# Nanobody against a bacterial serine O-acetyltransferase

Target, serine O-acetyltransferase from Bacteria: MGKNTVFSHKGLGVVIGHDTIIGDNCKILHNVTIGGRAGIRANPIIGDNVLIGAGAILLGDIIIGNNVKIGAGSVVVKDIPNNQVVVGNPAKPIKK

Starting design, a nanobody (VHH): QVQLVESGGGLVQPGGSLRLSCAASGSTSGILLMGWYRQAPGEQRESVASMTDSGHSVYADSVKGRFTISRDNAKNTVALQMNSLKPEDTAVYYCHARALQDNEWKRYWGQGTQVTVSS

Everything below is computed, not measured: the structures are models, and each verdict on binding comes from a prediction of how good the interface is. Numbering is sequential along each chain.

## CDR3 and the acidic patch at D61 and D79

Trial 1 puts V58A/R98K on the starting design, the first template. V58, in CDR2, packs against the target's D19 and I21. R98, in CDR3, lies over the target's I45 and I63 and forms a salt bridge with its D61. Under V58A/R98K, predicted affinity for the target goes up, and the variant becomes the template. A58 keeps both of its neighbors despite being smaller. K98 keeps the two isoleucines, but its salt bridge drops out of the model, while the binder's R107 now also packs on I63. These contacts don't explain the gain, and the two mutations can't be separated.

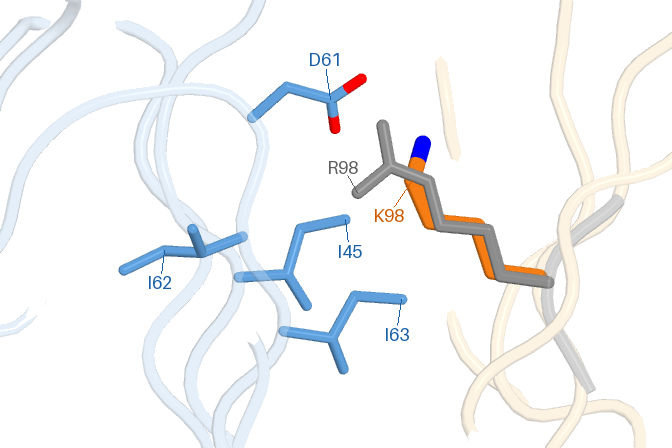
R98K with the target's I45, D61, I62 and I63; the old side chain is gray, the new one orange and the target blue. Only one of the repeated predictions is pictured each time, with dashes for its possible hydrogen bonds; only those that persist from model to model count as bonds in the text.

Trial 2 is H56Q/R107M. H56, in CDR2, packs on the target's G2 and hydrogen-bonds to D24. R107, in CDR3, makes salt bridges with D61 and D79, hydrogen-bonds to the backbone of D61 and packs on I63. For binding to the target, H56Q/R107M is predicted to be strongly detrimental, so the template stays. The model doesn't settle on a reliable placement for this variant, which leaves no new contacts to compare and no way to divide the loss between the two positions.

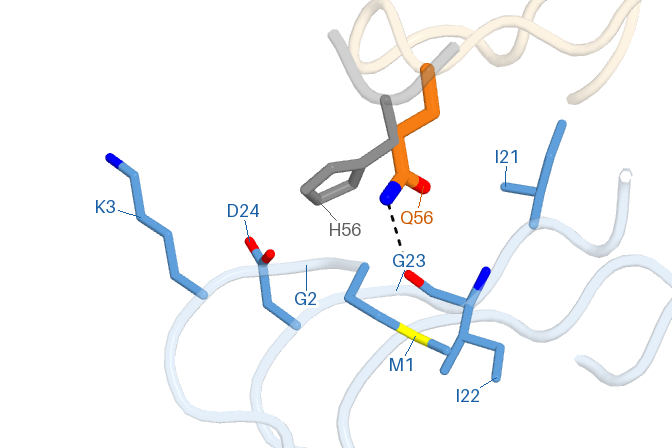
H56Q with the target's M1, G2, K3, I21, I22, G23 and D24.

Trial 3 is L32I/R107S. L32, in CDR1, only grazes the target's I45 and I63, whereas R107 holds the D61, D79 and I63 contacts described above. The L32I/R107S variant shows much reduced predicted binding to the target, and the template is unchanged. Again the modelled placement is unreliable. Serine is too short and uncharged to stand in for arginine's salt bridges, which may contribute, but the paired change in CDR1 leaves that open.

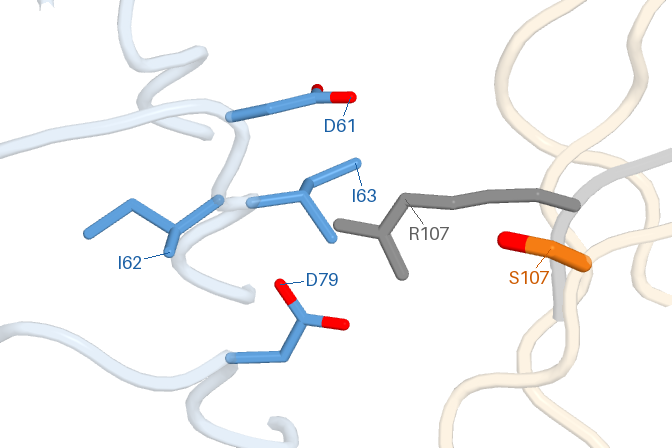
R107S with the target's D61, I62, I63 and D79.

Trial 4 is L32F/R107D, at the same two positions: the light CDR1 contact with I45 and I63, and the arginine facing D61 and D79. As a variant of the template, L32F/R107D is predicted to be an equally effective binder of the target, and it is not carried forward. D107 has no lasting contact with the target. F32, however, packs on I45, G47 and I63. The wider aromatic surface may offset what is lost at 107, though the pair doesn't isolate either effect. Elsewhere, the binder's D61 loses a hydrogen bond to the target's H18, K98 loses its packing on I45, and D53 ends up near the like-charged D48.

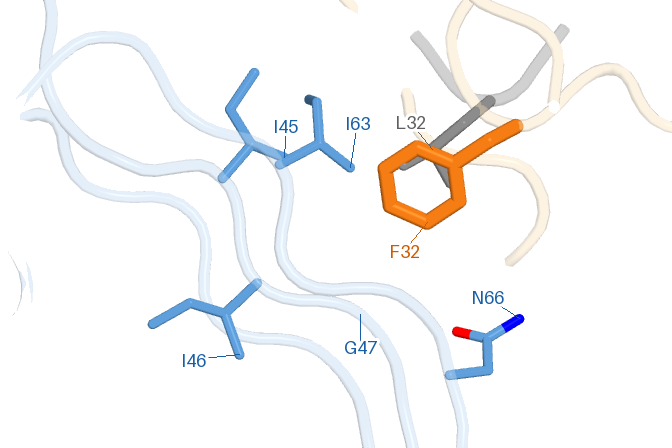
L32F with the target's I45, I46, G47, I63 and N66.

Trial 5 is T52R/R107M. T52, in CDR2, packs on the target's I21, and R107 again spans D61, D79 and I63. T52R/R107M on this binder is predicted to bind the target far more loosely, and the template stays. No dependable placement emerges, so the new contacts can't be read. A long, charged side chain is a doubtful replacement for a small one beside an isoleucine, but R107M changes at the same time.

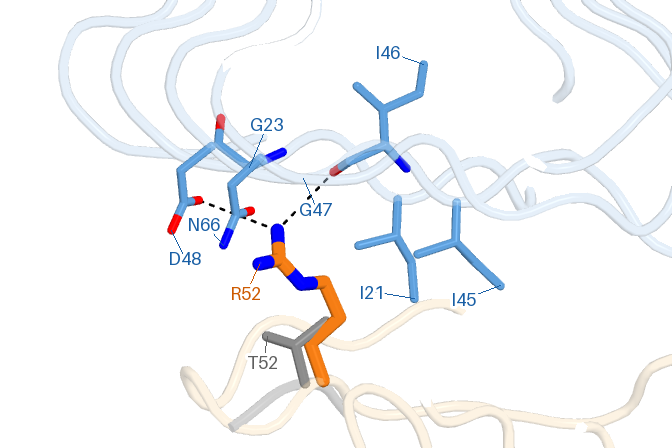
T52R with the target's I21, G23, I45, I46, G47, D48 and N66.

Trial 6 is W105I/R107K. W105, in CDR3, packs on the target's I63, G65 and D79, and its side chain hydrogen-bonds to the backbone of I80. R107 holds its contacts with D61, D79 and I63. With the template as the baseline, W105I/R107K lowers predicted affinity for the target by a large margin, and it is dropped. I105 still packs on I63 and D79 and adds P81, but loses G65 and the hydrogen bond. K107 keeps only the salt bridge with D79. Isoleucine is smaller than tryptophan and has no side-chain group for hydrogen bonding, a likely part of the loss. K98 does regain a salt bridge with D61 and L32 packs on I63, but H56 leaves G2 and K98 leaves I45.

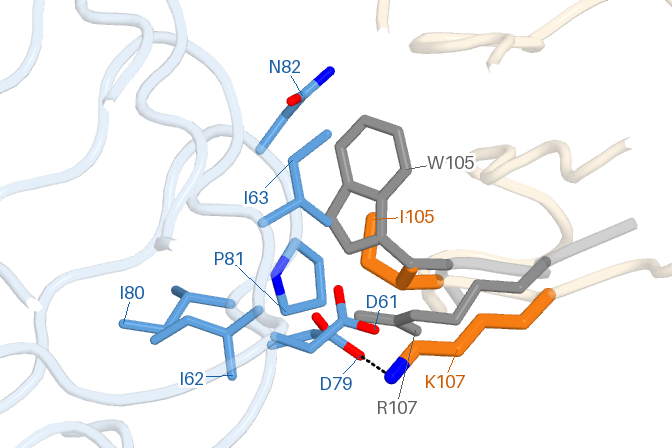
W105I and R107K with the target's D61, I62, I63, D79, I80, P81 and N82.

## CDR2 over D24 and D48, and CDR3 at P81 and N82

Trial 7 is S54R/L100Y. S54, in CDR2, has no lasting contact with the target. L100, in CDR3, packs on the target's N82. Under S54R/L100Y, predicted affinity for the target goes up, and the variant becomes the template. R54 forms salt bridges with D24 and D48. Y100 packs on P81 as well as N82, and its side chain hydrogen-bonds to the backbone of N82. A positive charge between two aspartates is a plausible source of the gain, but the tyrosine arrives with it. Y37 also packs on A42 and the backbone of S47 bonds with that of R41, while H56 loses its contacts with G2 and D24.

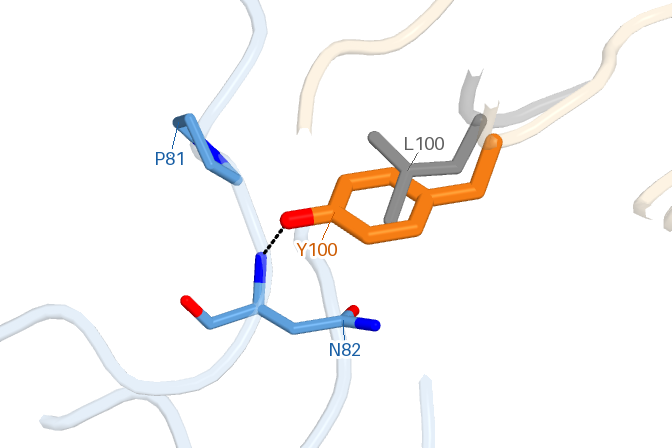
L100Y with the target's P81 and N82.

Trial 8 is Y59L/R107K. Y59, in CDR2, hydrogen-bonds to the target's D19 through its own backbone. R107 now has its salt bridge with D79 alone, along with the hydrogen bond to the backbone of D61 and the packing on I63. For binding to the target, Y59L/R107K is predicted to be detrimental, and the template stays. L59 only brushes D19. K107 keeps both polar contacts but not the packing on I63. Together these losses fit the result, without showing which matters more.

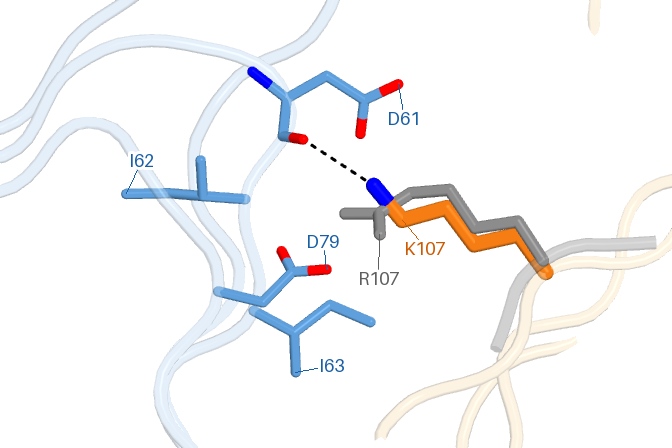
R107K with the target's D61, I62, I63 and D79.

Trial 9 is R54Y/K98I. R54 bridges D24 and D48, while K98 packs on I45 and I63 and pairs with D61. The R54Y/K98I variant shows much reduced predicted binding to the target, and it is not kept. The binder sits differently in the new model. Y54 has only a faint contact with D19, and I98 keeps both isoleucines but has no partner for D61. Both mutations remove a positive charge facing target aspartates, which probably hurts.

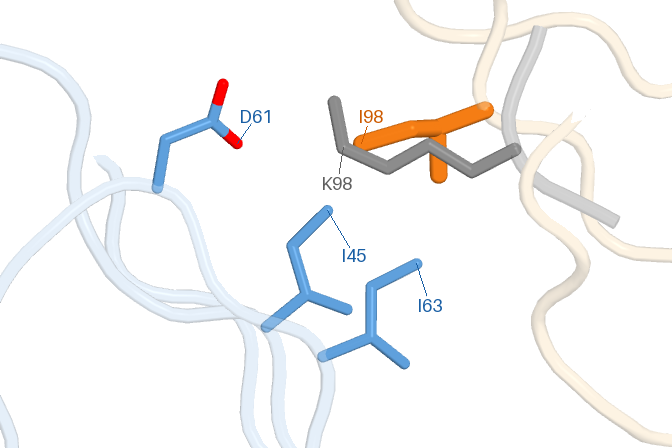
K98I with the target's I45, D61 and I63.

Trial 10 is Y100D/R107K. Y100 packs on P81 and N82 and hydrogen-bonds to the backbone of N82; R107 contacts D61, I63 and D79. As a variant of the template, Y100D/R107K is predicted to be a far weaker binder of the target, and the template stays. The model finds no trustworthy placement. Aspartate lacks the aromatic ring that packs at this spot, a likely handicap, although R107K may add to it.

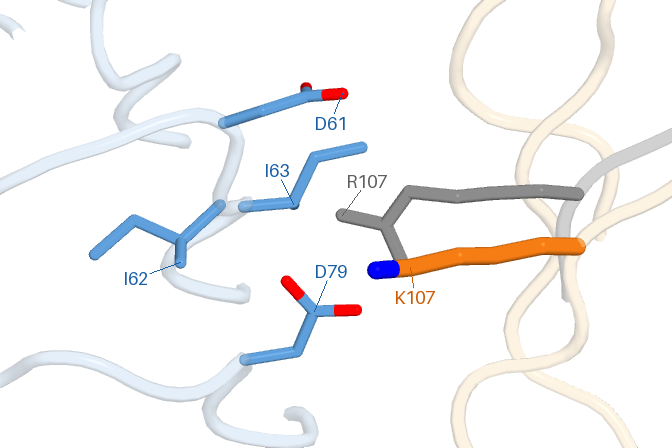
R107K with the target's D61, I62, I63 and D79.

Trial 11 is R54E/A58L. R54 holds its two salt bridges, and A58 packs on D19 and I21. R54E/A58L on this binder is predicted to bind the target far more loosely, and it is discarded. The binder shifts. E54 finds no stable contact, and L58 only skims D19 and R41. Glutamate brings a negative charge to a place lined by aspartates, so repulsion is a reasonable inference, with the bulkier L58 as a possible second cause. E46 loses R41 and Y37 trades A42 for D61, while W105 gains packing on I45 and the backbone of N103 bonds to N66.

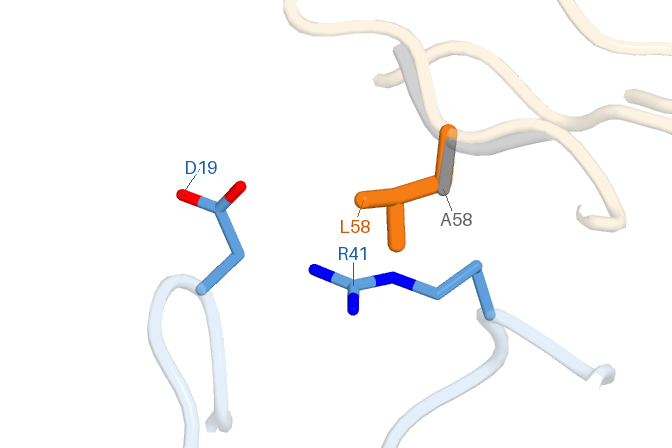
A58L with the target's D19 and R41, the old binder laid onto the new pose.

Trial 12 is H56Y/N103D. In the current template H56 only grazes the target's I21, and N103, in CDR3, lightly touches P81. With the template as the baseline, H56Y/N103D raises predicted affinity for the target, and the variant becomes the template. Y56 packs on G2 and hydrogen-bonds to D24, while D103 has the same light touch on P81 as before. The visible change is therefore at 56, where tyrosine offers both an aromatic ring and a polar group, but no variant tests it alone.

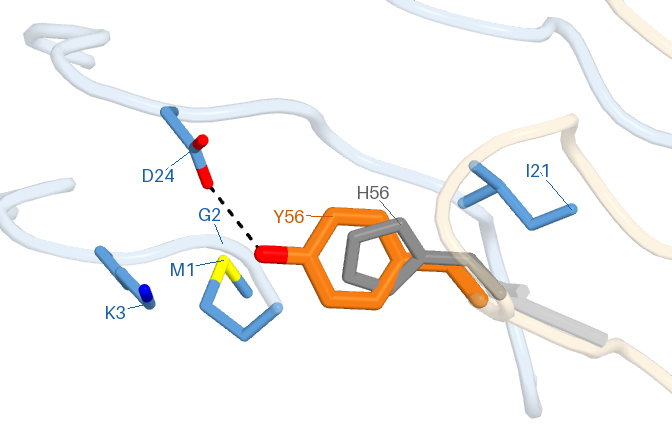
H56Y with the target's M1, G2, K3, I21 and D24.

## CDR1 and the loops together

Trial 13 is M34T/K98R. M34, in CDR1, has no lasting contact with the target. K98 packs on I45 and I63 and forms a salt bridge with D61. Under M34T/K98R, predicted affinity for the target goes down, and the template stays. T34 makes no contact either. R98 keeps the salt bridge but loses both isoleucines, even though R107 gains a salt bridge with D61 and Y37 packs there too. The lost hydrophobic packing may explain the drop, but an indirect effect of M34T can't be excluded.

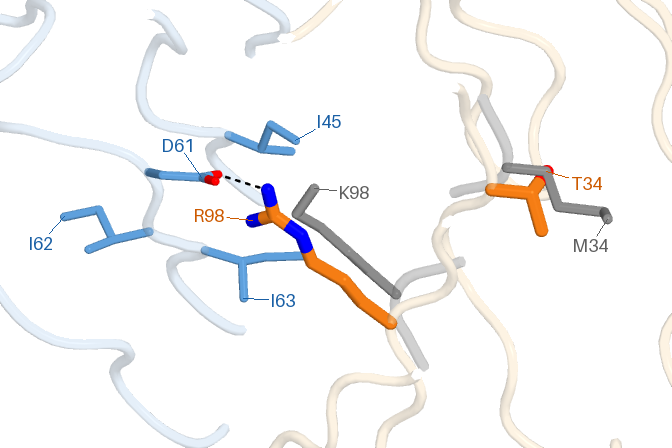
K98R and M34T with the target's I45, D61, I62 and I63.

Trial 14 is D53R/Q101E. D53, in CDR2, and Q101, in CDR3, both lack a lasting contact with the target. For binding to the target, D53R/Q101E is predicted to be strongly detrimental, and it is not carried forward. Neither new side chain gains a contact, but the whole binder shifts: L33 moves from I45 to N43, Q44 leaves G39 and E46 leaves R41, while S50 hydrogen-bonds to N43 and Y37 packs on D61. The contacts show what is lost but not why these two mutations cause it.

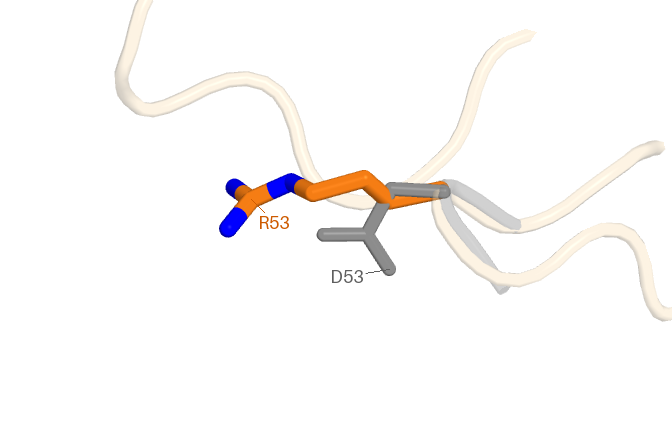
D53R, the old binder laid onto the new pose, with no target residue close enough to be drawn.

Trial 15 is R54P/R107H. R54 forms the salt bridges with D24 and D48, and R107 contacts D61, I63 and D79. The R54P/R107H variant shows much reduced predicted binding to the target, and the template stays. Its placement is too uncertain to read. Proline has no charge to offer the two aspartates, a likely part of the loss, with R107H as a possible contributor.

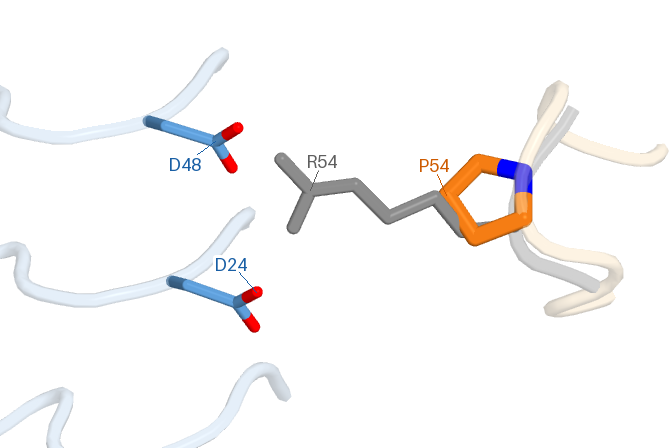
R54P with the target's D24 and D48, the variant laid onto the earlier design's pose.

Trial 16 is Y56T/Y100S. Y56 packs on G2 and hydrogen-bonds to D24; Y100 packs on P81 and N82 and hydrogen-bonds to the backbone of N82. As a variant of the template, Y56T/Y100S is predicted to be a far weaker binder of the target, and it is dropped. The binder shifts, and neither T56 nor S100 keeps a lasting contact. Both are too small to replace a tyrosine ring, which probably matters. L33 loses I45, R54 loses D48 and A58 loses I21; a backbone bond from D103 to N82 and a salt bridge from R107 to D61 don't make up for it in the prediction.

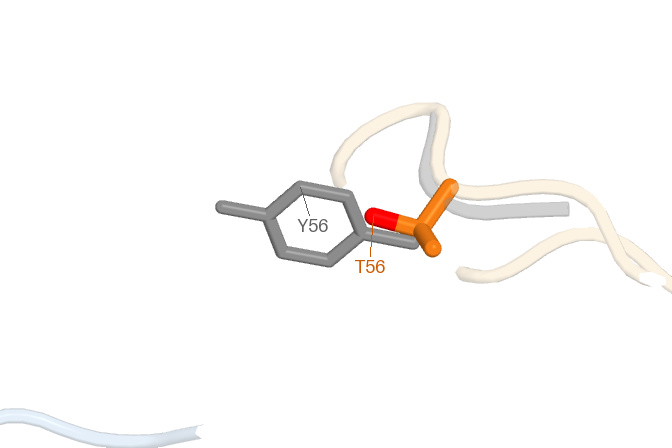
Y56T, the old binder laid onto the new pose, with no target residue close enough to be drawn.

## The whole interface

The best design overall is the trial 12 variant, which carries S54R, H56Y, V58A, R98K, L100Y and N103D. It is predicted to bind far better than the starting design.

Final design: QVQLVESGGGLVQPGGSLRLSCAASGSTSGILLMGWYRQAPGEQRESVASMTDRGYSAYADSVKGRFTISRDNAKNTVALQMNSLKPEDTAVYYCHAKAYQDDEWKRYWGQGTQVTVSS

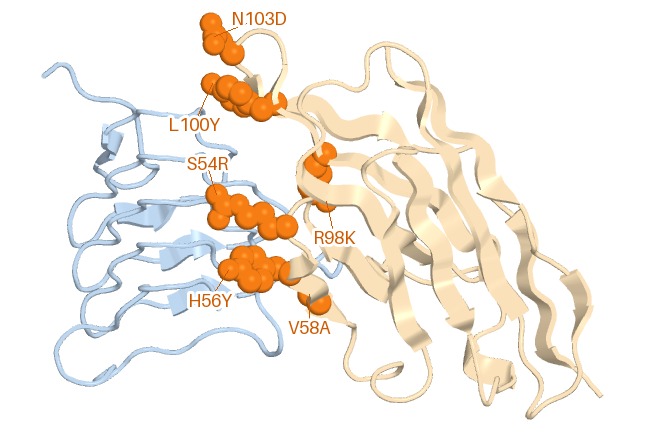
The whole final complex, target pale blue and binder pale orange, with the side chains that differ from the start as orange spheres.

## What this target wants from a binder

The predictions favor a binder that answers the target's aspartates with positive charge and covers its small hydrophobic patches with well-fitted side chains. Position 54 gives the steadiest lesson: arginine pairs with D24 and D48, and tyrosine, glutamate and proline all come with large predicted losses, though always beside a second mutation. Position 98 favors lysine, which can reach D61 while packing on I45 and I63. Both comparisons with arginine point that way, but neither isolates it, and isoleucine fares badly.

Tyrosine is favored at 56, near G2 and D24, and at 100, against P81 and N82; the smaller or acidic replacements tried there accompany large losses. W105 is worth keeping over I63, G65 and D79, and a small residue suits position 58, beside D19 and I21. T52 and Y59 are also best left alone, on the evidence of one paired trial each.

Position 107 calls for more caution. Arginine reaches D61, I63 and D79, and methionine, serine, lysine and histidine all appear in weaker variants. Yet aspartate holds level when paired with L32F, so arginine is favored rather than shown to be essential. What the predictions advise against is negative charge near D24 and D48, extra bulk at 58, and the assumption that residues without direct contacts, such as D53 and Q101, can be changed freely.